# Tuning a nanobody against Thioalkalivibrio OsmC

The target was osmotically inducible protein OsmC from Thioalkalivibrio, and the binder was a 119-residue nanobody (VHH).

Target sequence: MANDSTRSLILGRDHDGNLAMRSADHSDKPGALGYDPLQHLAISLGSCLLEFCDRFLSRRGYPRAAELEVTWTFDARRCRVSTLQSELRLPINLEEGEQTSLERMLAQCPIHQALEGPLEVPTRVRLTHARRPAPA

Starting nanobody: QVKLQESGGGLVQPGESLTLSCAVSVRDFSESYFGWYRQAPGKQREMVASINDKDKERYLDSVKGRFTVSRDNTKNTVKLQMNSLKPEDTAIYYCNAVAYDDDRWGQYWGQGTQVTVSS

Folding the sequences together gives this model.
């Protein structure tokens, strides 16, 4: 019987502006890319939010200095994510009104919107016959 | 280690000028972002001027035309030229940097220097 869990990861940018994983909690079953499916969900949300934050910062001449922590809880009994939260940490003193403008910019993140609103996610199963390809 | 050290504060009469200087010890000075902030007793700290890595300047409205921020990438110094000083400019002035250090971006502050304009 698995227990509920809370895990997080932190994304940021390195000196060259590349997306960087600052930290990630342990994964028991990482895939070939080095992360498990819930970590990939968090990376998708976090990288999308960071991209919108960086657009806001760049337009105003600020450095792309933000870090984004994504924290999620897994309900083992129901086999589902029960919470998914993000926290933007910005070592920049924003001017009056800019924090509200940044929050509006972050709300435009399509991954964030997909997770909040109704979203149809149908999955179809198609059984196929494995056939040897004809010689070219 | 990022270190910021302000100098140049003091007591002056209204209408006089002061130059504040900030000596910066940082890995990549030219790619860092700097600002001057001030805090009067009982008030919140406010941005006075800033200068980014492309030399774009920003100013608090009440100091525009009187204050000039500059940076010297050769001497690793940031300066605030304060002209036509008024009693309302009385405050502790702080140097601020946003810089990449220890594999991450961070914000750093100096100890502050007092500027007093007699009323």

The site on OsmC centred on two loops, G61 to A65 and P91 to E95, with R60, E67 and E98 nearby and a further patch around D14, H15 and R22. Numbering is sequential along each chain, with no antibody scheme applied.

All structures and binding effects here were computed rather than measured. Each trial was built on and compared with the best design so far, called the template.

## 1. Y33->K/Q107->I

Binder Y33 in CDR1 rested on target Y62 and P63, while Q107 in CDR3 lay against target P91 and hydrogen-bonded to N93. Upon Y33->K/Q107->I, the complex was predicted to form far less readily, and the pair was dropped. No reliable pose emerged. Losing the ring, the amide or both may have been responsible.

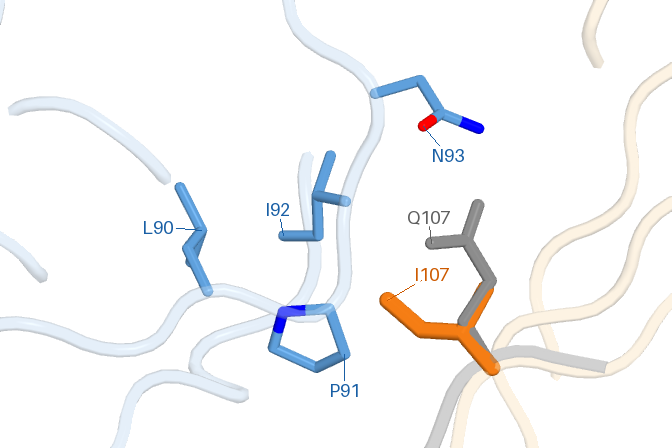
Q107->I, with the variant laid onto the earlier pose, the old side chain gray, the new one orange and target L90, P91, I92 and N93 blue. Only one of the repeated predictions is pictured each time, with dashes for its possible hydrogen bonds; the description keeps to bonds found in a majority of the models.

## 2. Y100->H/R104->K

In CDR3, Y100 covered target D14 and H15, and R104 formed a salt bridge with target E67 while sitting near the like-charged R22. Modeling suggested that the binder lost affinity upon Y100->H/R104->K, so the template stayed.

H100 touched only H15, and K104 kept the salt bridge. Binder D103 gained a hydrogen bond to the H15 backbone, while binder D28 lost its bond to H15. The cost could not be assigned to either substitution alone.

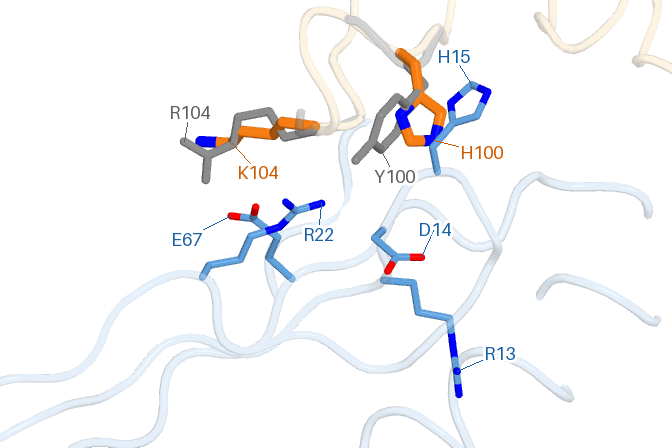
Y100->H/R104->K beside target D14, H15, R22 and E67.

## 3. D28->E

D28 in CDR1 hydrogen-bonded to target H15. With D28->E, the binder was expected to bind much as before, and D28 was kept. The longer glutamate only grazed H15, which suggested that the original hydrogen bond contributed little.

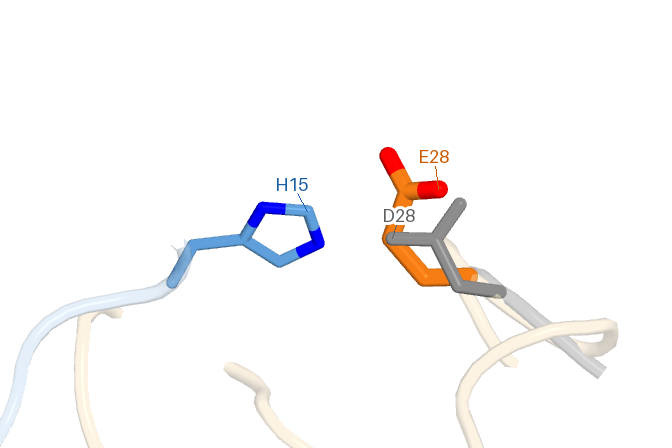
D28->E next to target H15.

## 4. W105->F

W105 in CDR3 lay across target P63 and A65. W105->F sent predicted binding far down versus the template and was discarded. The variant could not be placed with confidence. Phenylalanine is aromatic too, so this small nonpolar patch probably needed the size and shape of the full indole.

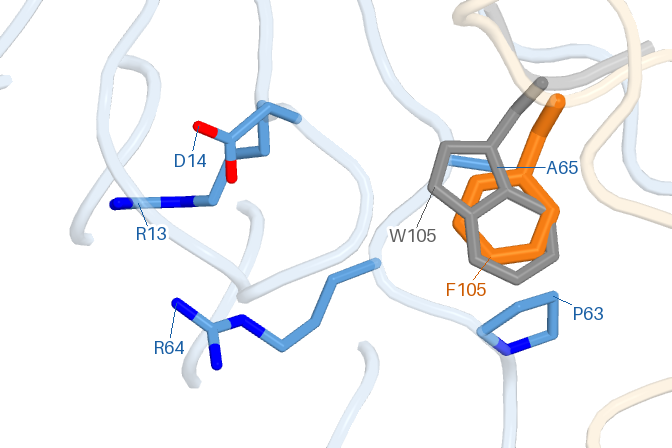
W105->F with target P63, R64 and A65.

## 5. K56->E

K56 in CDR2 had no consistent contact with the target. Checked in silico, K56->E looked like an upgrade, and it entered the template. E56 merely brushed target G61, too little to explain the gain. The charge reversal may have suited a stretch of the target carrying R60 and R64, although no salt bridge appeared.

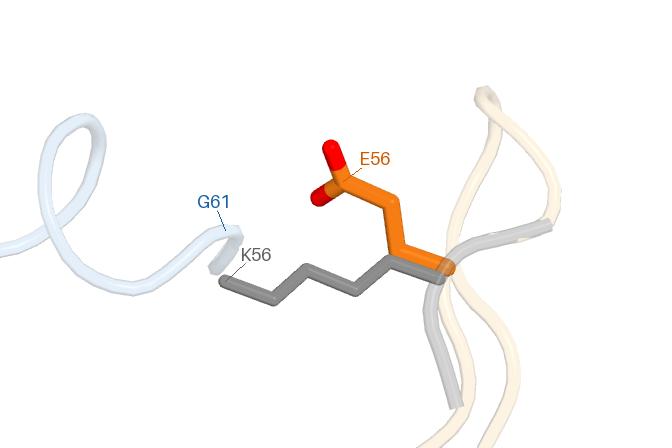
K56->E near target G61.

## 6. Q107->N

Q107 in CDR3 leaned on target P91 and hydrogen-bonded to N93. Under Q107->N, computed affinity went up, and the substitution was carried forward with E56.

N107 kept both contacts and added a hydrogen bond to the P91 backbone, while binder N96 gained one to target N93. Being one methylene shorter, asparagine probably positioned its amide better against this loop.

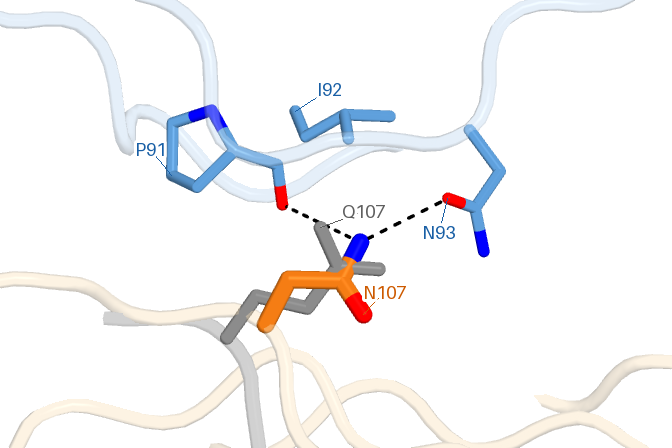
Q107->N against target P91, I92 and N93.

## 7. N96->R

N96, at the base of CDR3, now hydrogen-bonded to target N93. Upon N96->R, the complex was predicted to form about as readily, and N96 stayed.

The binder adopted a different pose, with R96 bonding to the target's R60 backbone and Y62 and resting against the latter. It seemed to have traded one arrangement for another, so this was no evidence that arginine fitted the original pose.

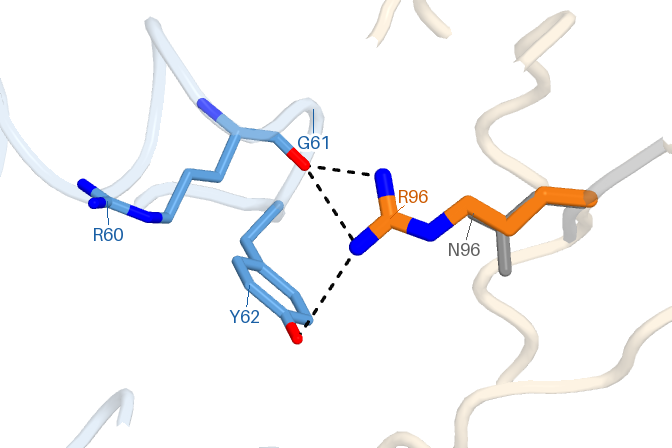
N96->R with target R60, G61 and Y62, the old binder laid onto the new pose.

## 8. F34->V/E57->T

Neither F34 in CDR1 nor E57 in CDR2 touched the target steadily. Modeling suggested that the binder gained affinity upon F34->V/E57->T, and both joined E56 and N107 in the template.

V34 and T57 made no lasting contact either, so the contacts did not explain the result. An indirect effect on loop shape was possible, but neither substitution was tested alone.

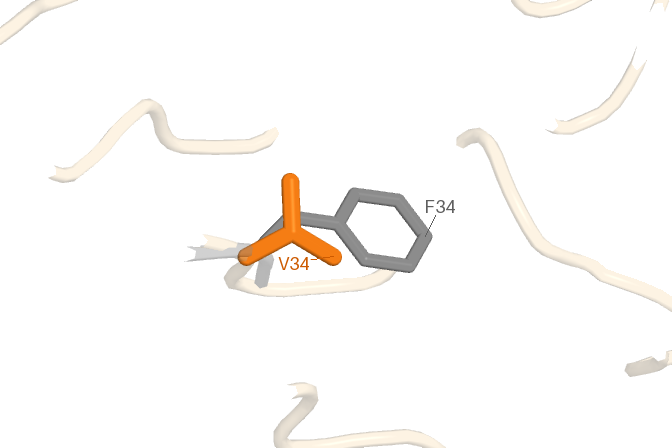
F34->V, with no target residue close enough to be drawn.

## 9. R58->W

R58 in CDR2 formed salt bridges with target E95 and E98, hydrogen-bonded to Y62 and the R60 backbone, and lay against Y62. With R58->W, the binder was expected to bind far less avidly, so R58 remained.

No dependable pose was found. Tryptophan lacks arginine's positive charge and offers much less hydrogen bonding, so it likely could not serve both the acidic pair and the neighbouring polar groups.

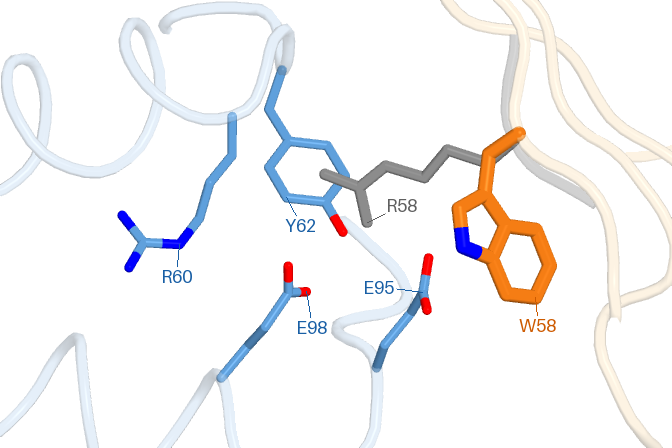
R58->W, laid onto the earlier pose, with target R60, Y62, E95 and E98.

## 10. V98->H

V98 in CDR3, which had started out against target P63, sat against I92 in this template. V98->H took computed binding sharply down versus the template and was rejected. The variant had no trustworthy pose. A larger, polar ring probably fitted poorly where a compact hydrophobic side chain had met the target loops.

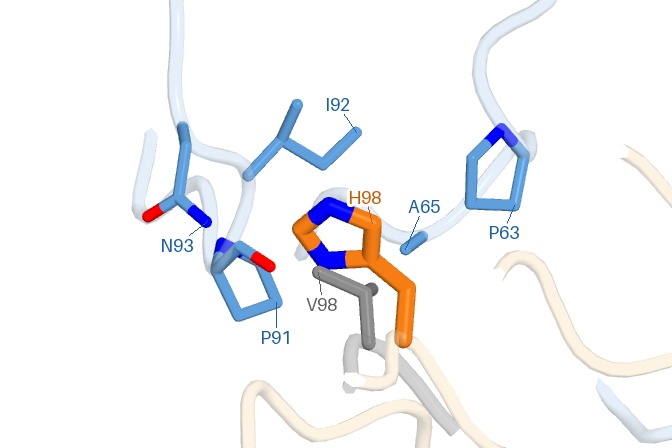
V98->H among target P63, A65, P91, I92 and N93.

## 11. D103->S

D103 in CDR3 hydrogen-bonded to target R22 through its own backbone. Checked in silico, D103->S looked like a wash and was not adopted. S103 made the same bond, suggesting that the negative charge mattered little despite the nearby arginine.

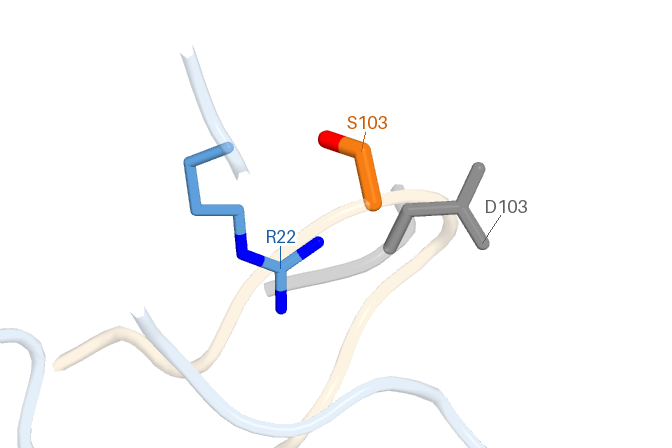
D103->S beside target R22.

## 12. D103->Q

This trial put a longer, neutral side chain in place of binder D103, whose backbone bonded to target R22. Under D103->Q, predicted affinity held roughly steady, and the template was unchanged. The bond again survived, as one would expect of a main-chain contact that asks little of the side chain.

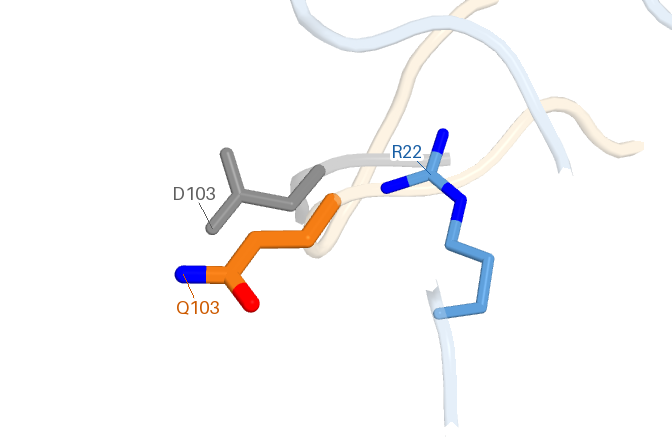
D103->Q beside target R22.

## 13. N52->R

N52 in CDR2 hydrogen-bonded to the backbone of target G61. Upon N52->R, the modelled complex formed far less readily, and N52 was retained.

R52 bonded to the target's R60 backbone and Y62, rested on Y62 and paired with E95, while binder D53 picked up contacts with target G61. However, binder R58 lost its hold on R60 and Y62. The new arginine apparently competed for partners that R58 had served better, which is why new contacts should be weighed against those they displace.

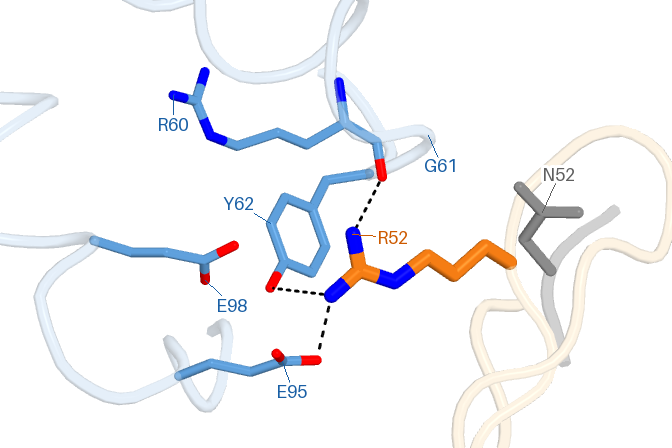
N52->R with target R60, G61, Y62, E95 and E98.

## 14. Y100->R

In this template, Y100 in CDR3 lay over target D14 and H15 and also hydrogen-bonded to the H15 backbone. Modeling suggested that the binder roughly retained its affinity upon Y100->R, and tyrosine stayed.

R100 touched and hydrogen-bonded to H15, but gave up D14 and brought a positive charge near target R22. A long side chain that still engaged H15 seemed sufficient.

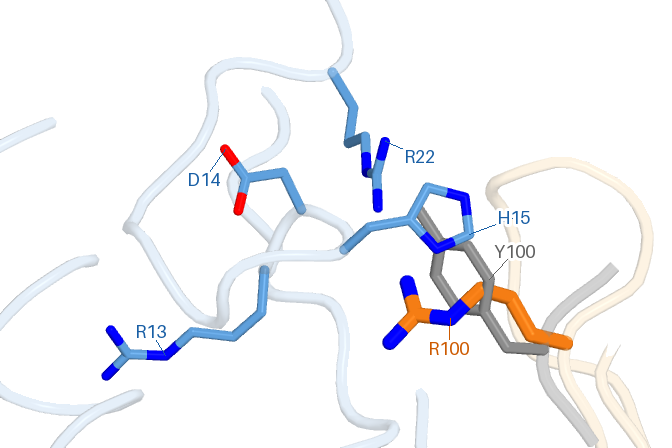
Y100->R near target R13, D14, H15 and R22.

## 15. W105->Q

Binder W105 still covered target P63 and A65. With W105->Q, the binder was predicted to bind much less avidly, and the substitution was set aside.

Q105 kept A65 and bonded to the target's R64 backbone, but no longer covered P63. Binder V98 now touched P63, and binder R104 touched target R22. These additions apparently could not replace the broad indole surface, consistent with the phenylalanine result.

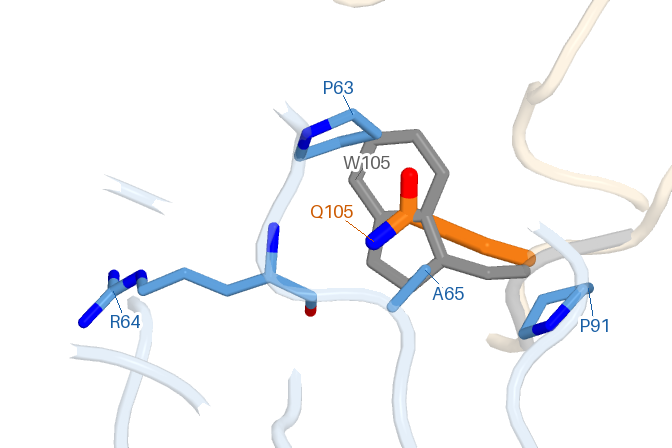
W105->Q with target P63, R64, A65 and P91.

## 16. Y33->T

The ring of Y33 in CDR1 sat against target Y62 and P63. Y33->T left modelled binding far below that of the template and was not kept. T33 reached only P63, which binder V98 also contacted. Threonine was probably too short to replace the ring's packing against Y62.

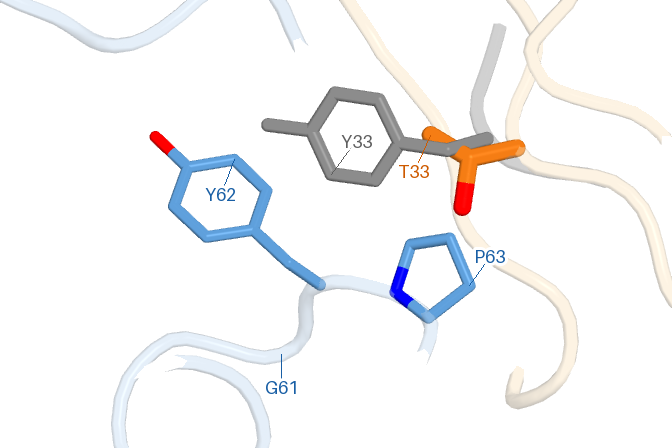
Y33->T facing target G61, Y62 and P63.

## 17. Y33->F

This substitution removed only the hydroxyl from binder Y33, the partner of target Y62 and P63. Checked in silico, Y33->F looked about even with the template, which stayed as it was. F33 preserved both contacts. Set beside threonine, this pointed to the ring as the useful part and the hydroxyl as dispensable.

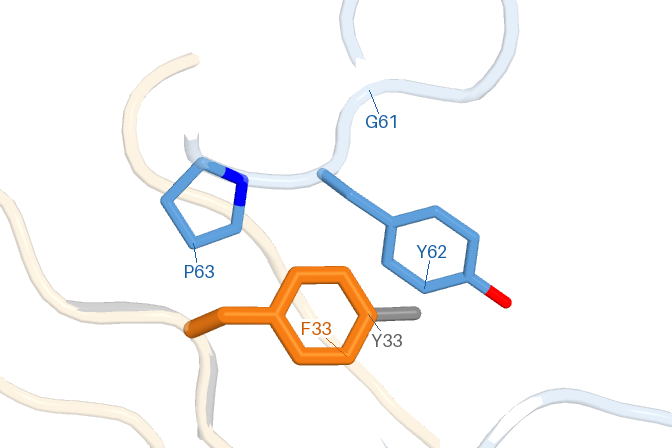
Y33->F facing target G61, Y62 and P63.

## 18. Y100->F

Binder Y100 rested on target D14 and H15, with a hydrogen bond to the H15 backbone. Under Y100->F, computed affinity held about steady, and Y100 was kept. F100 maintained the packing without the hydrogen bond, so that bond probably added little.

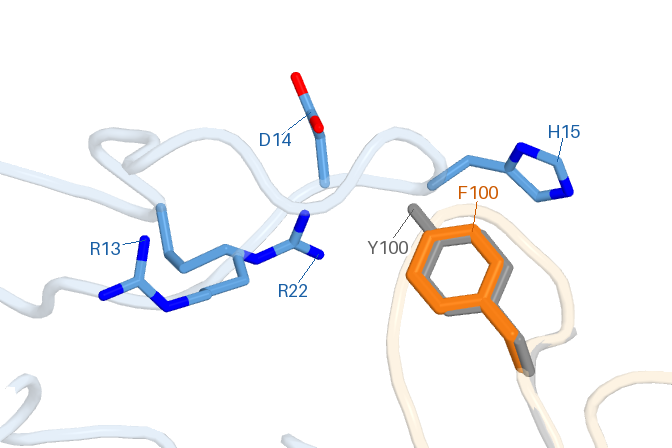
Y100->F near target R13, D14, H15 and R22.

## The final design

The best design overall came from trial 8 and carried F34->V/K56->E/E57->T/Q107->N. It was predicted to bind far better than the starting nanobody, and its interface was modelled with confidence.

Final sequence: QVKLQESGGGLVQPGESLTLSCAVSVRDFSESYVGWYRQAPGKQREMVASINDKDETRYLDSVKGRFTVSRDNTKNTVKLQMNSLKPEDTAIYYCNAVAYDDDRWGNYWGQGTQVTVSS

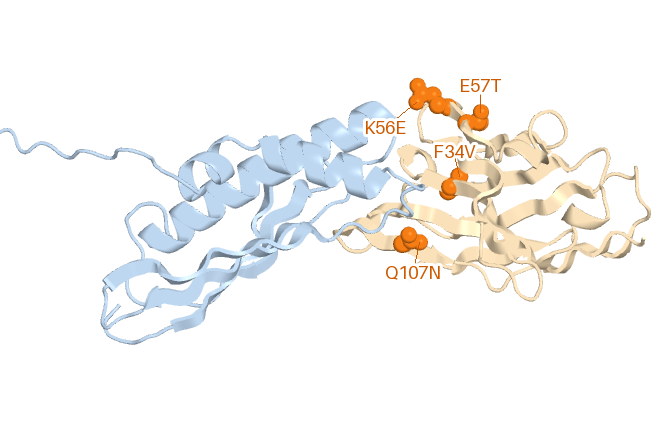
The whole final complex, with the target pale blue, the binder pale orange and the side chains that differ from the start as orange spheres.

## What this target wants from a binder

Along the target's G61 to A65 loop, the predictions favored an aromatic ring at binder position 33, either tyrosine or phenylalanine, and tryptophan at 105. They also favored N52 against the target's G61 backbone, leaving binder R58 free to engage target R60, Y62, E95 and E98.

At the target's P91 to N93 segment, they favored compact, hydrophobic V98 and the short amide of N107, with binder Y37, N96 and W109 also gathered around target N93. Away from the main contacts, they preferred E56 and the V34/T57 pair, for reasons that remained uncertain. Binder positions 28, 100 and 103 tolerated every single substitution tried, without a predicted gain.

The predictions argued against shrinking binder W105, removing the ring at 33, putting a bulky polar group at 98, trading R58 for a neutral aromatic, or placing a rival arginine at 52.